A lysine on a short helix stands out in this site, a positive charge among otherwise uncharged residues. It belongs to the target, a beta-lactamase-inhibitor-like PepSY-like domain-containing protein from Flavobacterium.

The target sequence, possibly a single domain: MKKILVLAGLILSIGVNAATSDKTINQISVIQEKQYKPIEPSAIPADVLKNISSKYGGYTIKEAHVASDGEYKLVLSKDDKTVTAYFTATGELIKEA

The starting design, a 63-residue minibinder: QNEDDEGDSEEARRLARETIEDMKSMSQNMAEFYAKNNIREYGLSKRLAARLLRFVARKKAAQ

The predicted pose of the binder on its target:
């Protein structure tokens, strides 16, 4: 009987939420421009730099930014080519742009 | 002299060696930040810090 209460409540919320969630998911995609604040590259933790170096070790850090959730955005340069890469607070690569 | 060997733990010396190994694959720019951050975060002795920064300096000169 308790399982019916939970499922019924969640299903109804999911139904309304599904229509809103489709729009919310689209809104979340648009909101992916989280706020990054510039920081000195010297403020980047050693563990983050080590993880970066596994793929980008030959690159120069041109810019470094941190988001309020602790994620990093780095502008990396090699041979006049620039790559923007995003990392978790622990330095795991999230994506490249 | 021998004062540096008595003052540094084996773990601190190992960290310094590992940091140098990591820096070999880095640009001079990245290696400099990495060395400074390891010195600060782990509180490395002046001797070990000088060792890391000397490696960065050689790497920069070789670039």
């Amino acid at each position: 009987m308790k399982k019916i209460l939970v499922l019924a409540g969640l299903i109804l919320s999911i139904g309304v939420n599904a229509a809103t969630s489709d729009k919310t998911i689209n809104q979340i995609s648009v909101i992916q421009e989280k706020q990054y604040k510039p920081i000195e590259p010297s403020a980047i933790p050693a563990d983050v730099l080590k993880n970066i170096s596994s793929k980008y070790g030959g690159y120069t850090i041109k810019e470094a930014h941190v988001a309020s959730d602790g994620e990093y955005k780095l502008v990396l340069s090699k041979d006049d080519k620039t790559v923007t890469a995003y990392f978790t607070a622990t330095g795991e690569l999230i994506k490249e742009a | 002299q021998n004062e540096d060997d008595e003052g540094d733990s084996e773990e601190a010396r190992r960290l310094a060696r590992e940091t140098i190994e990591d820096m070999k694959s880095m640009s001079q720019n990245m290696a400099e930040f990495y060395a400074k951050n390891n010195i600060r975060e782990y509180g490395l002795s002046k001797r070990l810090a000088a060792r890391l920064l000397r490696f960065v300096a050689r790497k920069k000169a070789a670039q």

The binder faces the target mainly with its second helix and the preceding loop. Each trial alters the incumbent, meaning the best design so far. All structures and binding effects here are computed, not measured.

## Trial 1: N29D

Q: What happens when N29D puts a negative charge early in the binder's second helix?

A: It is predicted to diminish binding, so Asn29 stays. Aspartate hydrogen-bonds to target Thr60 but loses asparagine's bond to the Ile61 backbone, probably because it lacks the amide's hydrogen donor.

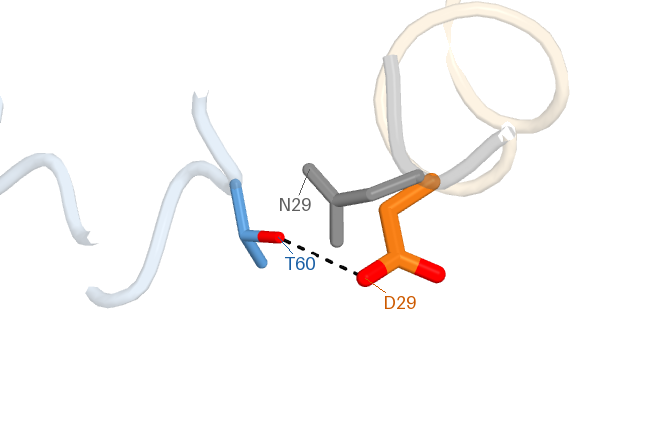
N29D beside target Thr60, with the old binder laid onto the new pose, the old side chain gray, the new one orange and the target blue. Dashes in these pictures mark polar contacts in a single prediction; the discussion ignores those that don't recur across predictions.

## Trial 2: M26H and S27Y

Q: How does the binder's loop take the aromatic rings of M26H and S27Y?

A: The variant scores far below the incumbent. Met26 rests against target Ser53, while Ser27 touches Gly58 and hydrogen-bonds to the Gly57 and Tyr59 backbone. Rings may crowd this close approach, but the variant cannot be placed reliably, and neither substitution can be blamed alone.

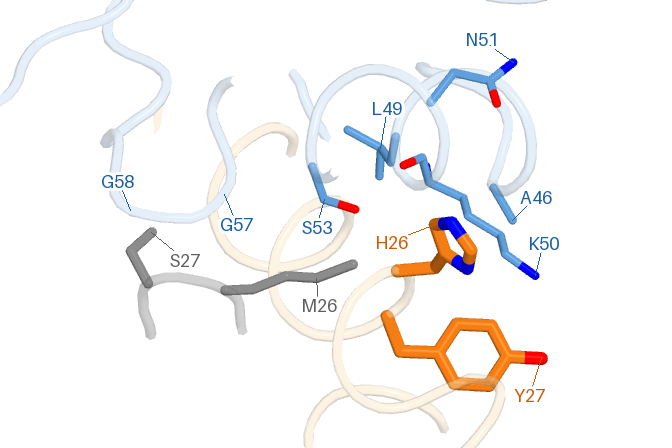
M26H and S27Y laid onto the earlier design's pose, near target Ser53, Gly57 and Gly58.

## Trial 3: M30I

Q: What does M30I, a branched side chain in the second helix, do?

A: The modelled interaction gets much weaker. Met30 spans target Ser53, Tyr56, Gly57 and Ile61, whereas isoleucine reaches only Ser53 and Ile61, suggesting that length matters here. Binder Glu41 also loses its hydrogen bond to the target's Ala46 backbone.

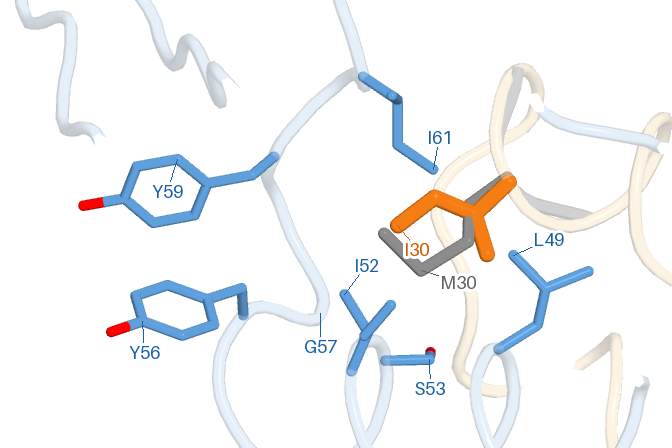
M30I among target Ser53, Tyr56, Gly57 and Ile61.

## Trial 4: S25Y and S27V

Q: What follows from S25Y in the first helix together with S27V in the loop?

A: They are predicted to diminish binding sharply, and the starting design stands. Ser25 only grazes target Gly57 and Gly58, while Ser27 bonds to that loop's backbone. No dependable pose emerges, so the cause is uncertain, though replacing Ser27 is a suspect shared with trial 2.

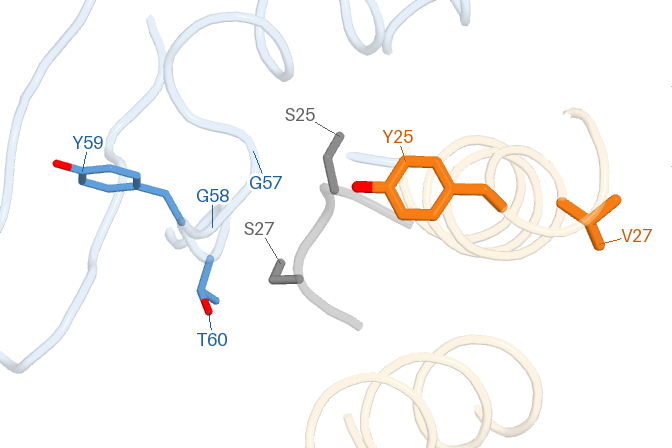
S25Y and S27V laid onto the earlier design's pose, beside target Gly57 through Thr60.

## Trial 5: M30F

Q: How does M30F, a ring in place of methionine, compare?

A: It scores above the incumbent and is carried forward. Phenylalanine keeps methionine's contacts and adds target Leu49 and Ile52. The broad ring appears to fill the hydrophobic space between the target's helix and strand better than methionine or isoleucine.

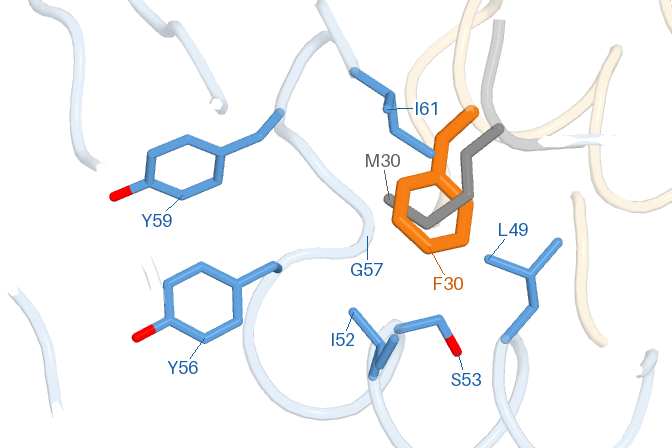
M30F among target Leu49, Ile52, Tyr56 and Ile61.

## Trial 6: N29Y

Q: What if N29Y exchanges the binder's small amide for a large aromatic?

A: The modelled interaction gets weaker. Tyrosine still lies against target Thr60 but, like aspartate, gives up the hydrogen bond to the Ile61 backbone. Its extra bulk apparently does not compensate.

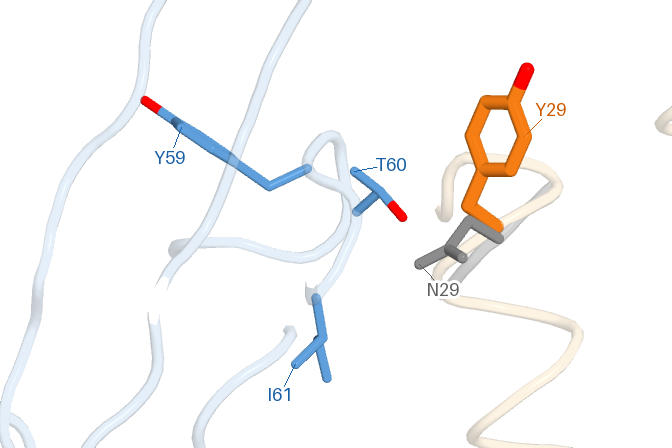
N29Y beside target Tyr59, Thr60 and Ile61.

## Trial 7: R40E

Q: Does R40E, a charge reversal late in the second helix, matter?

A: It is predicted to diminish binding. In the incumbent, Arg40 just brushes target Ser42 and Ala43, and glutamate holds no lasting contact. Such light contacts explain little, though arginine can donate a hydrogen bond to the Ser42 backbone, as in the starting design, and glutamate cannot.

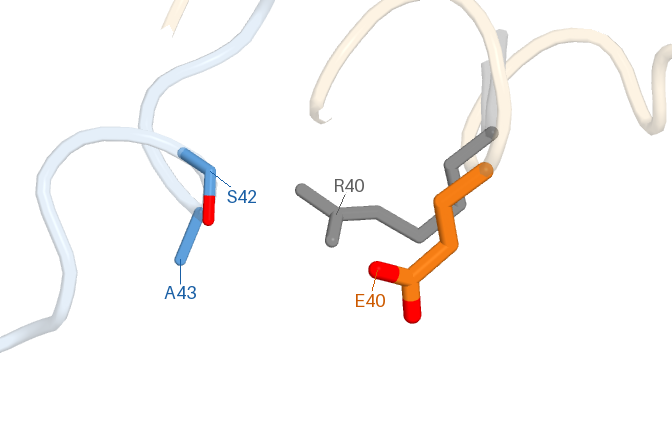
R40E near target Ser42 and Ala43.

## Trial 8: F33M

Q: What comes of F33M, a flexible chain midway along the second helix?

A: It scores far below the incumbent. Phe33 meets target Pro41, Ser42 and Ile61, while methionine keeps only Pro41. Hydrophobicity alone seems insufficient without a shape that covers the patch.

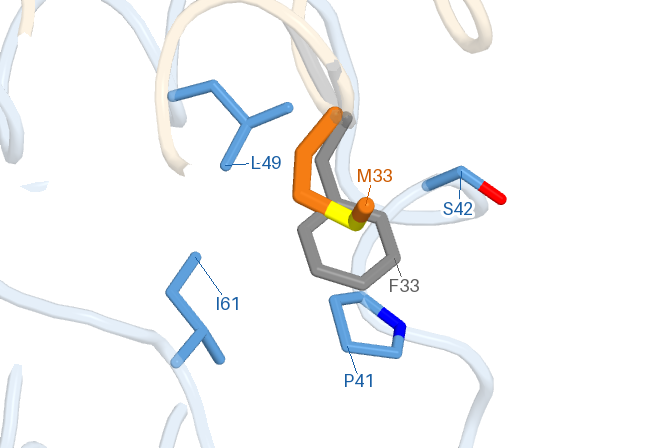
F33M near target Pro41, Ser42 and Ile61.

## Trial 9: D22E and M26N

Q: How do D22E in the first helix and M26N in the loop fare together?

A: The modelled interaction gets much weaker. Asp22 forms a salt bridge with target Lys50, and Met26 lies against Ser53 and Gly57. A longer acid might misalign the bridge, or a short amide might lose the packing, but the variant's placement is too uncertain to tell.

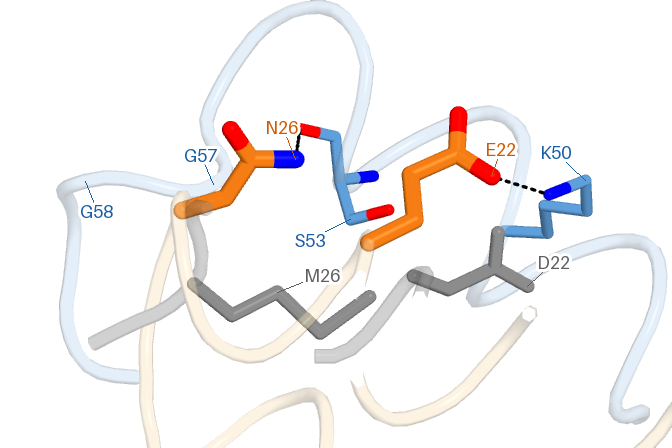
D22E and M26N near target Lys50, Ser53 and Gly57.

## Trial 10: Q28P and F33I

Q: What is the effect of Q28P and F33I, both in the second helix?

A: The pair is predicted to boost binding, and both are kept. Ile33 retains phenylalanine's contacts with target Pro41, Ser42 and Ile61, and position 28 has no steady partner before or after, so contacts do not explain the gain. Proline may stabilize the helix's start, or isoleucine may fit more snugly, but neither is tested alone.

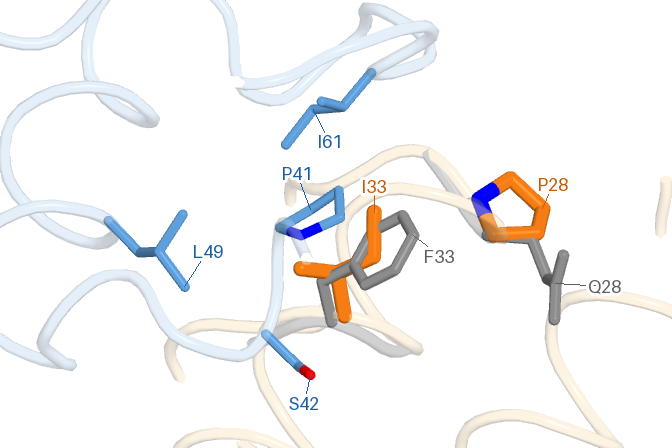
Q28P and F33I, with target Pro41, Ser42, Leu49 and Ile61.

## Trial 11: E41K

Q: What happens when E41K turns an acid into a base late in the second helix?

A: The variant scores below the incumbent. Glu41 hydrogen-bonds to the target's Ala46 backbone, presumably as an acceptor, a role lysine's side chain cannot fill. Lysine merely skims target Pro45. Elsewhere, binder Asn37 gains contact with Pro45 and Ile33 loses Ser42.

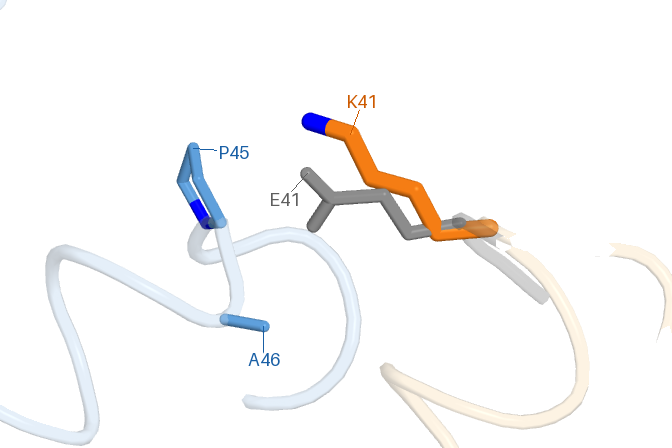
E41K beside target Pro45 and Ala46.

## Trial 12: Y34F

Q: What does Y34F, removing a hydroxyl from the second helix, change?

A: Predicted binding is about the same, and Tyr34 stays. Either ring sits against target Leu49 and Lys50, so the hydroxyl seems to add little.

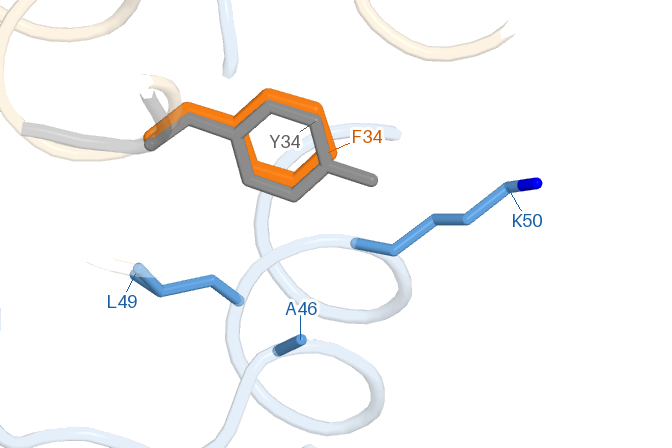
Y34F near target Ala46, Leu49 and Lys50.

## Trial 13: N37F

Q: How does N37F, trading an amide for a ring in the second helix, turn out?

A: It is predicted to diminish binding greatly. Asn37 hydrogen-bonds to the target backbone at Ser42, Ile44 and Ala46. Phenylalanine touches Ala43 through Ala46 but forms none of those bonds, and binder Glu41 loses its bond to Ala46. New packing by binder Met26 and Tyr34 apparently cannot repay the loss.

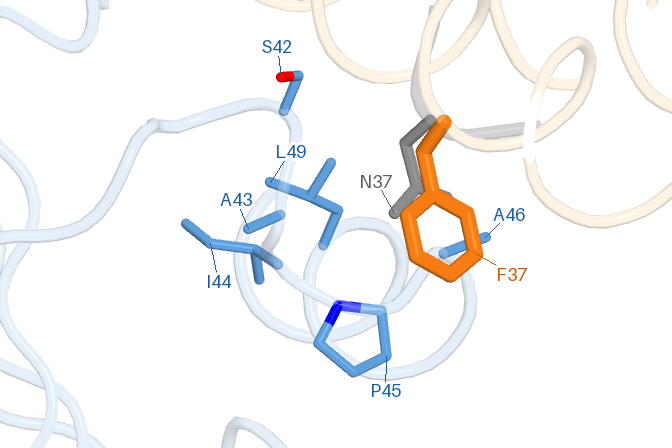
N37F beside target Ser42 through Ala46, and Leu49.

## Trial 14: Y34I

Q: What if Y34I swaps the binder's ring for a branched chain?

A: The modelled interaction gets weaker. Isoleucine still meets target Leu49 and Lys50, but other binder residues slip: Asp22 loses packing with Lys50, Ile33 loses Ser42, and Asn37 loses its bond to Ala46. A ring may help seat the whole interface.

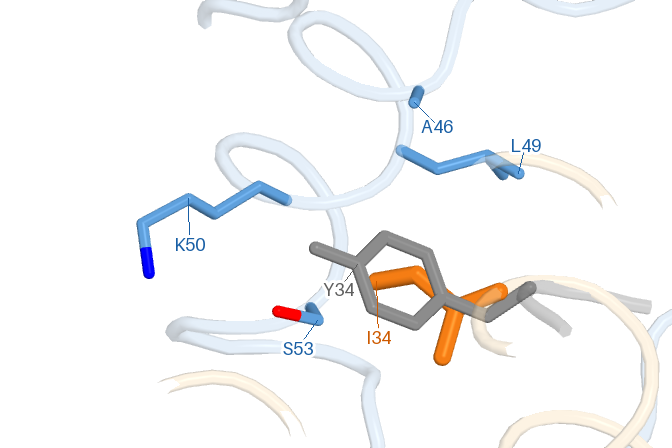
Y34I near target Ala46, Leu49, Lys50 and Ser53.

## Trial 15: M26S and Y34A

Q: What results when M26S and Y34A shrink side chains in the loop and second helix?

A: The variant scores far below the incumbent. Ser26 settles against target Gly57, which Met26 only grazes here, but Ala34 loses Lys50 and scarcely reaches Leu49. Nearby packing rearranges, and binder Glu41 loses its bond to Ala46. Removal of the ring is a plausible cause, though the pair does not isolate it.

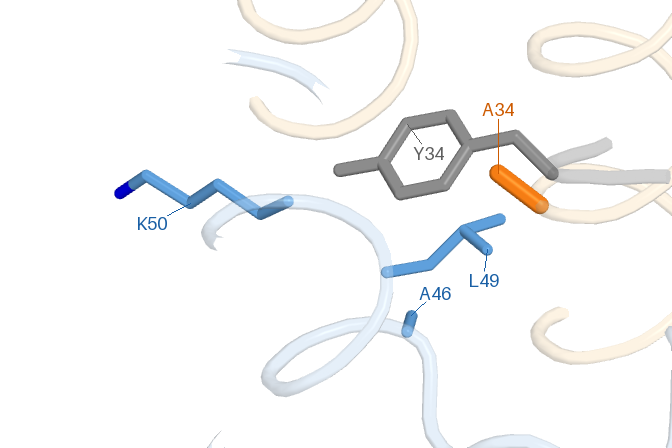
Y34A near target Ala46, Leu49 and Lys50.

## Trial 16: I33L

Q: Does I33L, which only moves a side-chain branch, make a difference?

A: The modelled interaction gets stronger, and this becomes the incumbent. Leucine keeps target Pro41 and Ser42 and exchanges Ile61 for Leu49. Binder Met26 gains packing with Ser53, and Tyr34 with Ala46. Binder Asn29 shifts its hydrogen bond from Ile61 to Thr60, and Asn37 drops its bond to Ala46, so neither lost bond looks indispensable. Leucine's shape and liking for helices may seat the binder better.

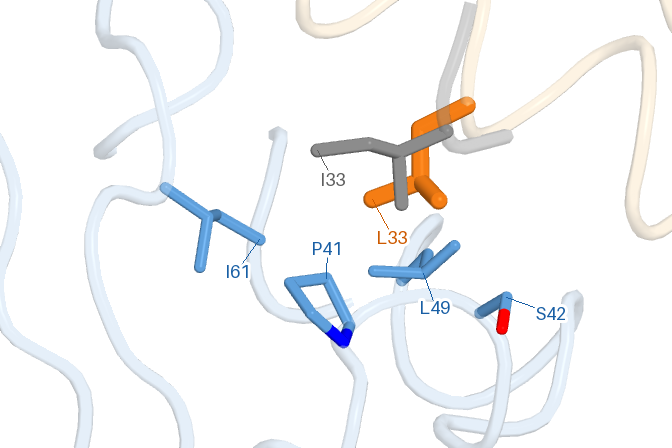
I33L among target Pro41, Ser42, Leu49 and Ile61.

## Trial 17: F30S

Q: What does F30S, a small polar residue in place of the ring, do?

A: It is predicted to diminish binding severely, so Phe30 stays. The variant has no trustworthy pose, but serine presumably cannot fill the space the ring occupies among target Leu49, Ile52, Tyr56 and Ile61.

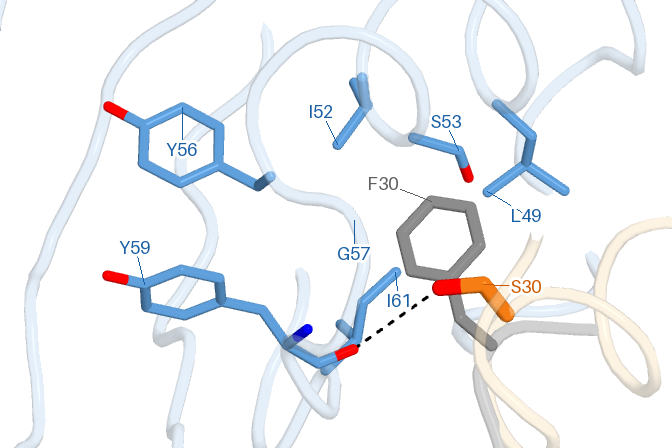
F30S among target Leu49, Ile52, Tyr56 and Ile61.

## What the target wants

The best design carries Q28P, M30F and F33L, and scores far above the start.

Its sequence: QNEDDEGDSEEARRLARETIEDMKSMSPNFAELYAKNNIREYGLSKRLAARLLRFVARKKAAQ

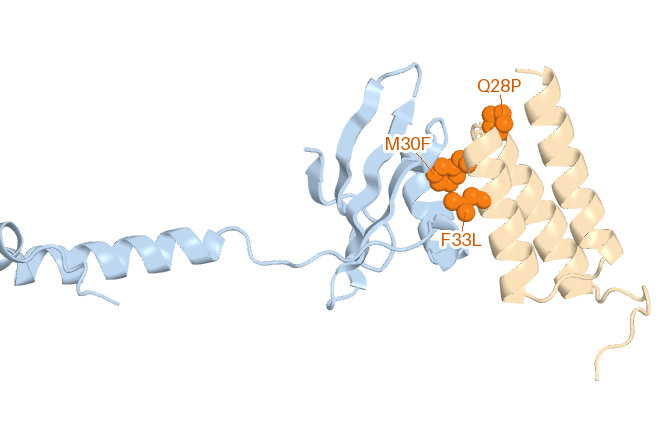
The final complex, with the target pale blue, the binder pale orange and side chains that differ from the start as orange spheres.

The predictions favor a hydrophobic center on the binder's second helix. Position 30 does best with phenylalanine, reaching target Leu49, Ile52, Tyr56 and Ile61. Position 33 does best with leucine, against Pro41, Ser42 and Leu49. Position 34 prefers an aromatic ring over Leu49 and Lys50, with or without a hydroxyl.

Around that center, they favor polar binder side chains: Asn37, Arg40 and Glu41 for the target backbone from Ser42 to Ala46, and Asn29 beside Thr60. They also favor keeping binder Asp22 opposite Lys50, keeping Met26 and Ser27 near the target's glycine loop, and placing proline at 28, though this evidence comes only from paired substitutions.

They disfavor isoleucine or serine at binder position 30, methionine at 33, loss of the ring at 34, aspartate or tyrosine at 29, a ring at 37, charge reversals at 40 and 41, and probably added bulk at 27.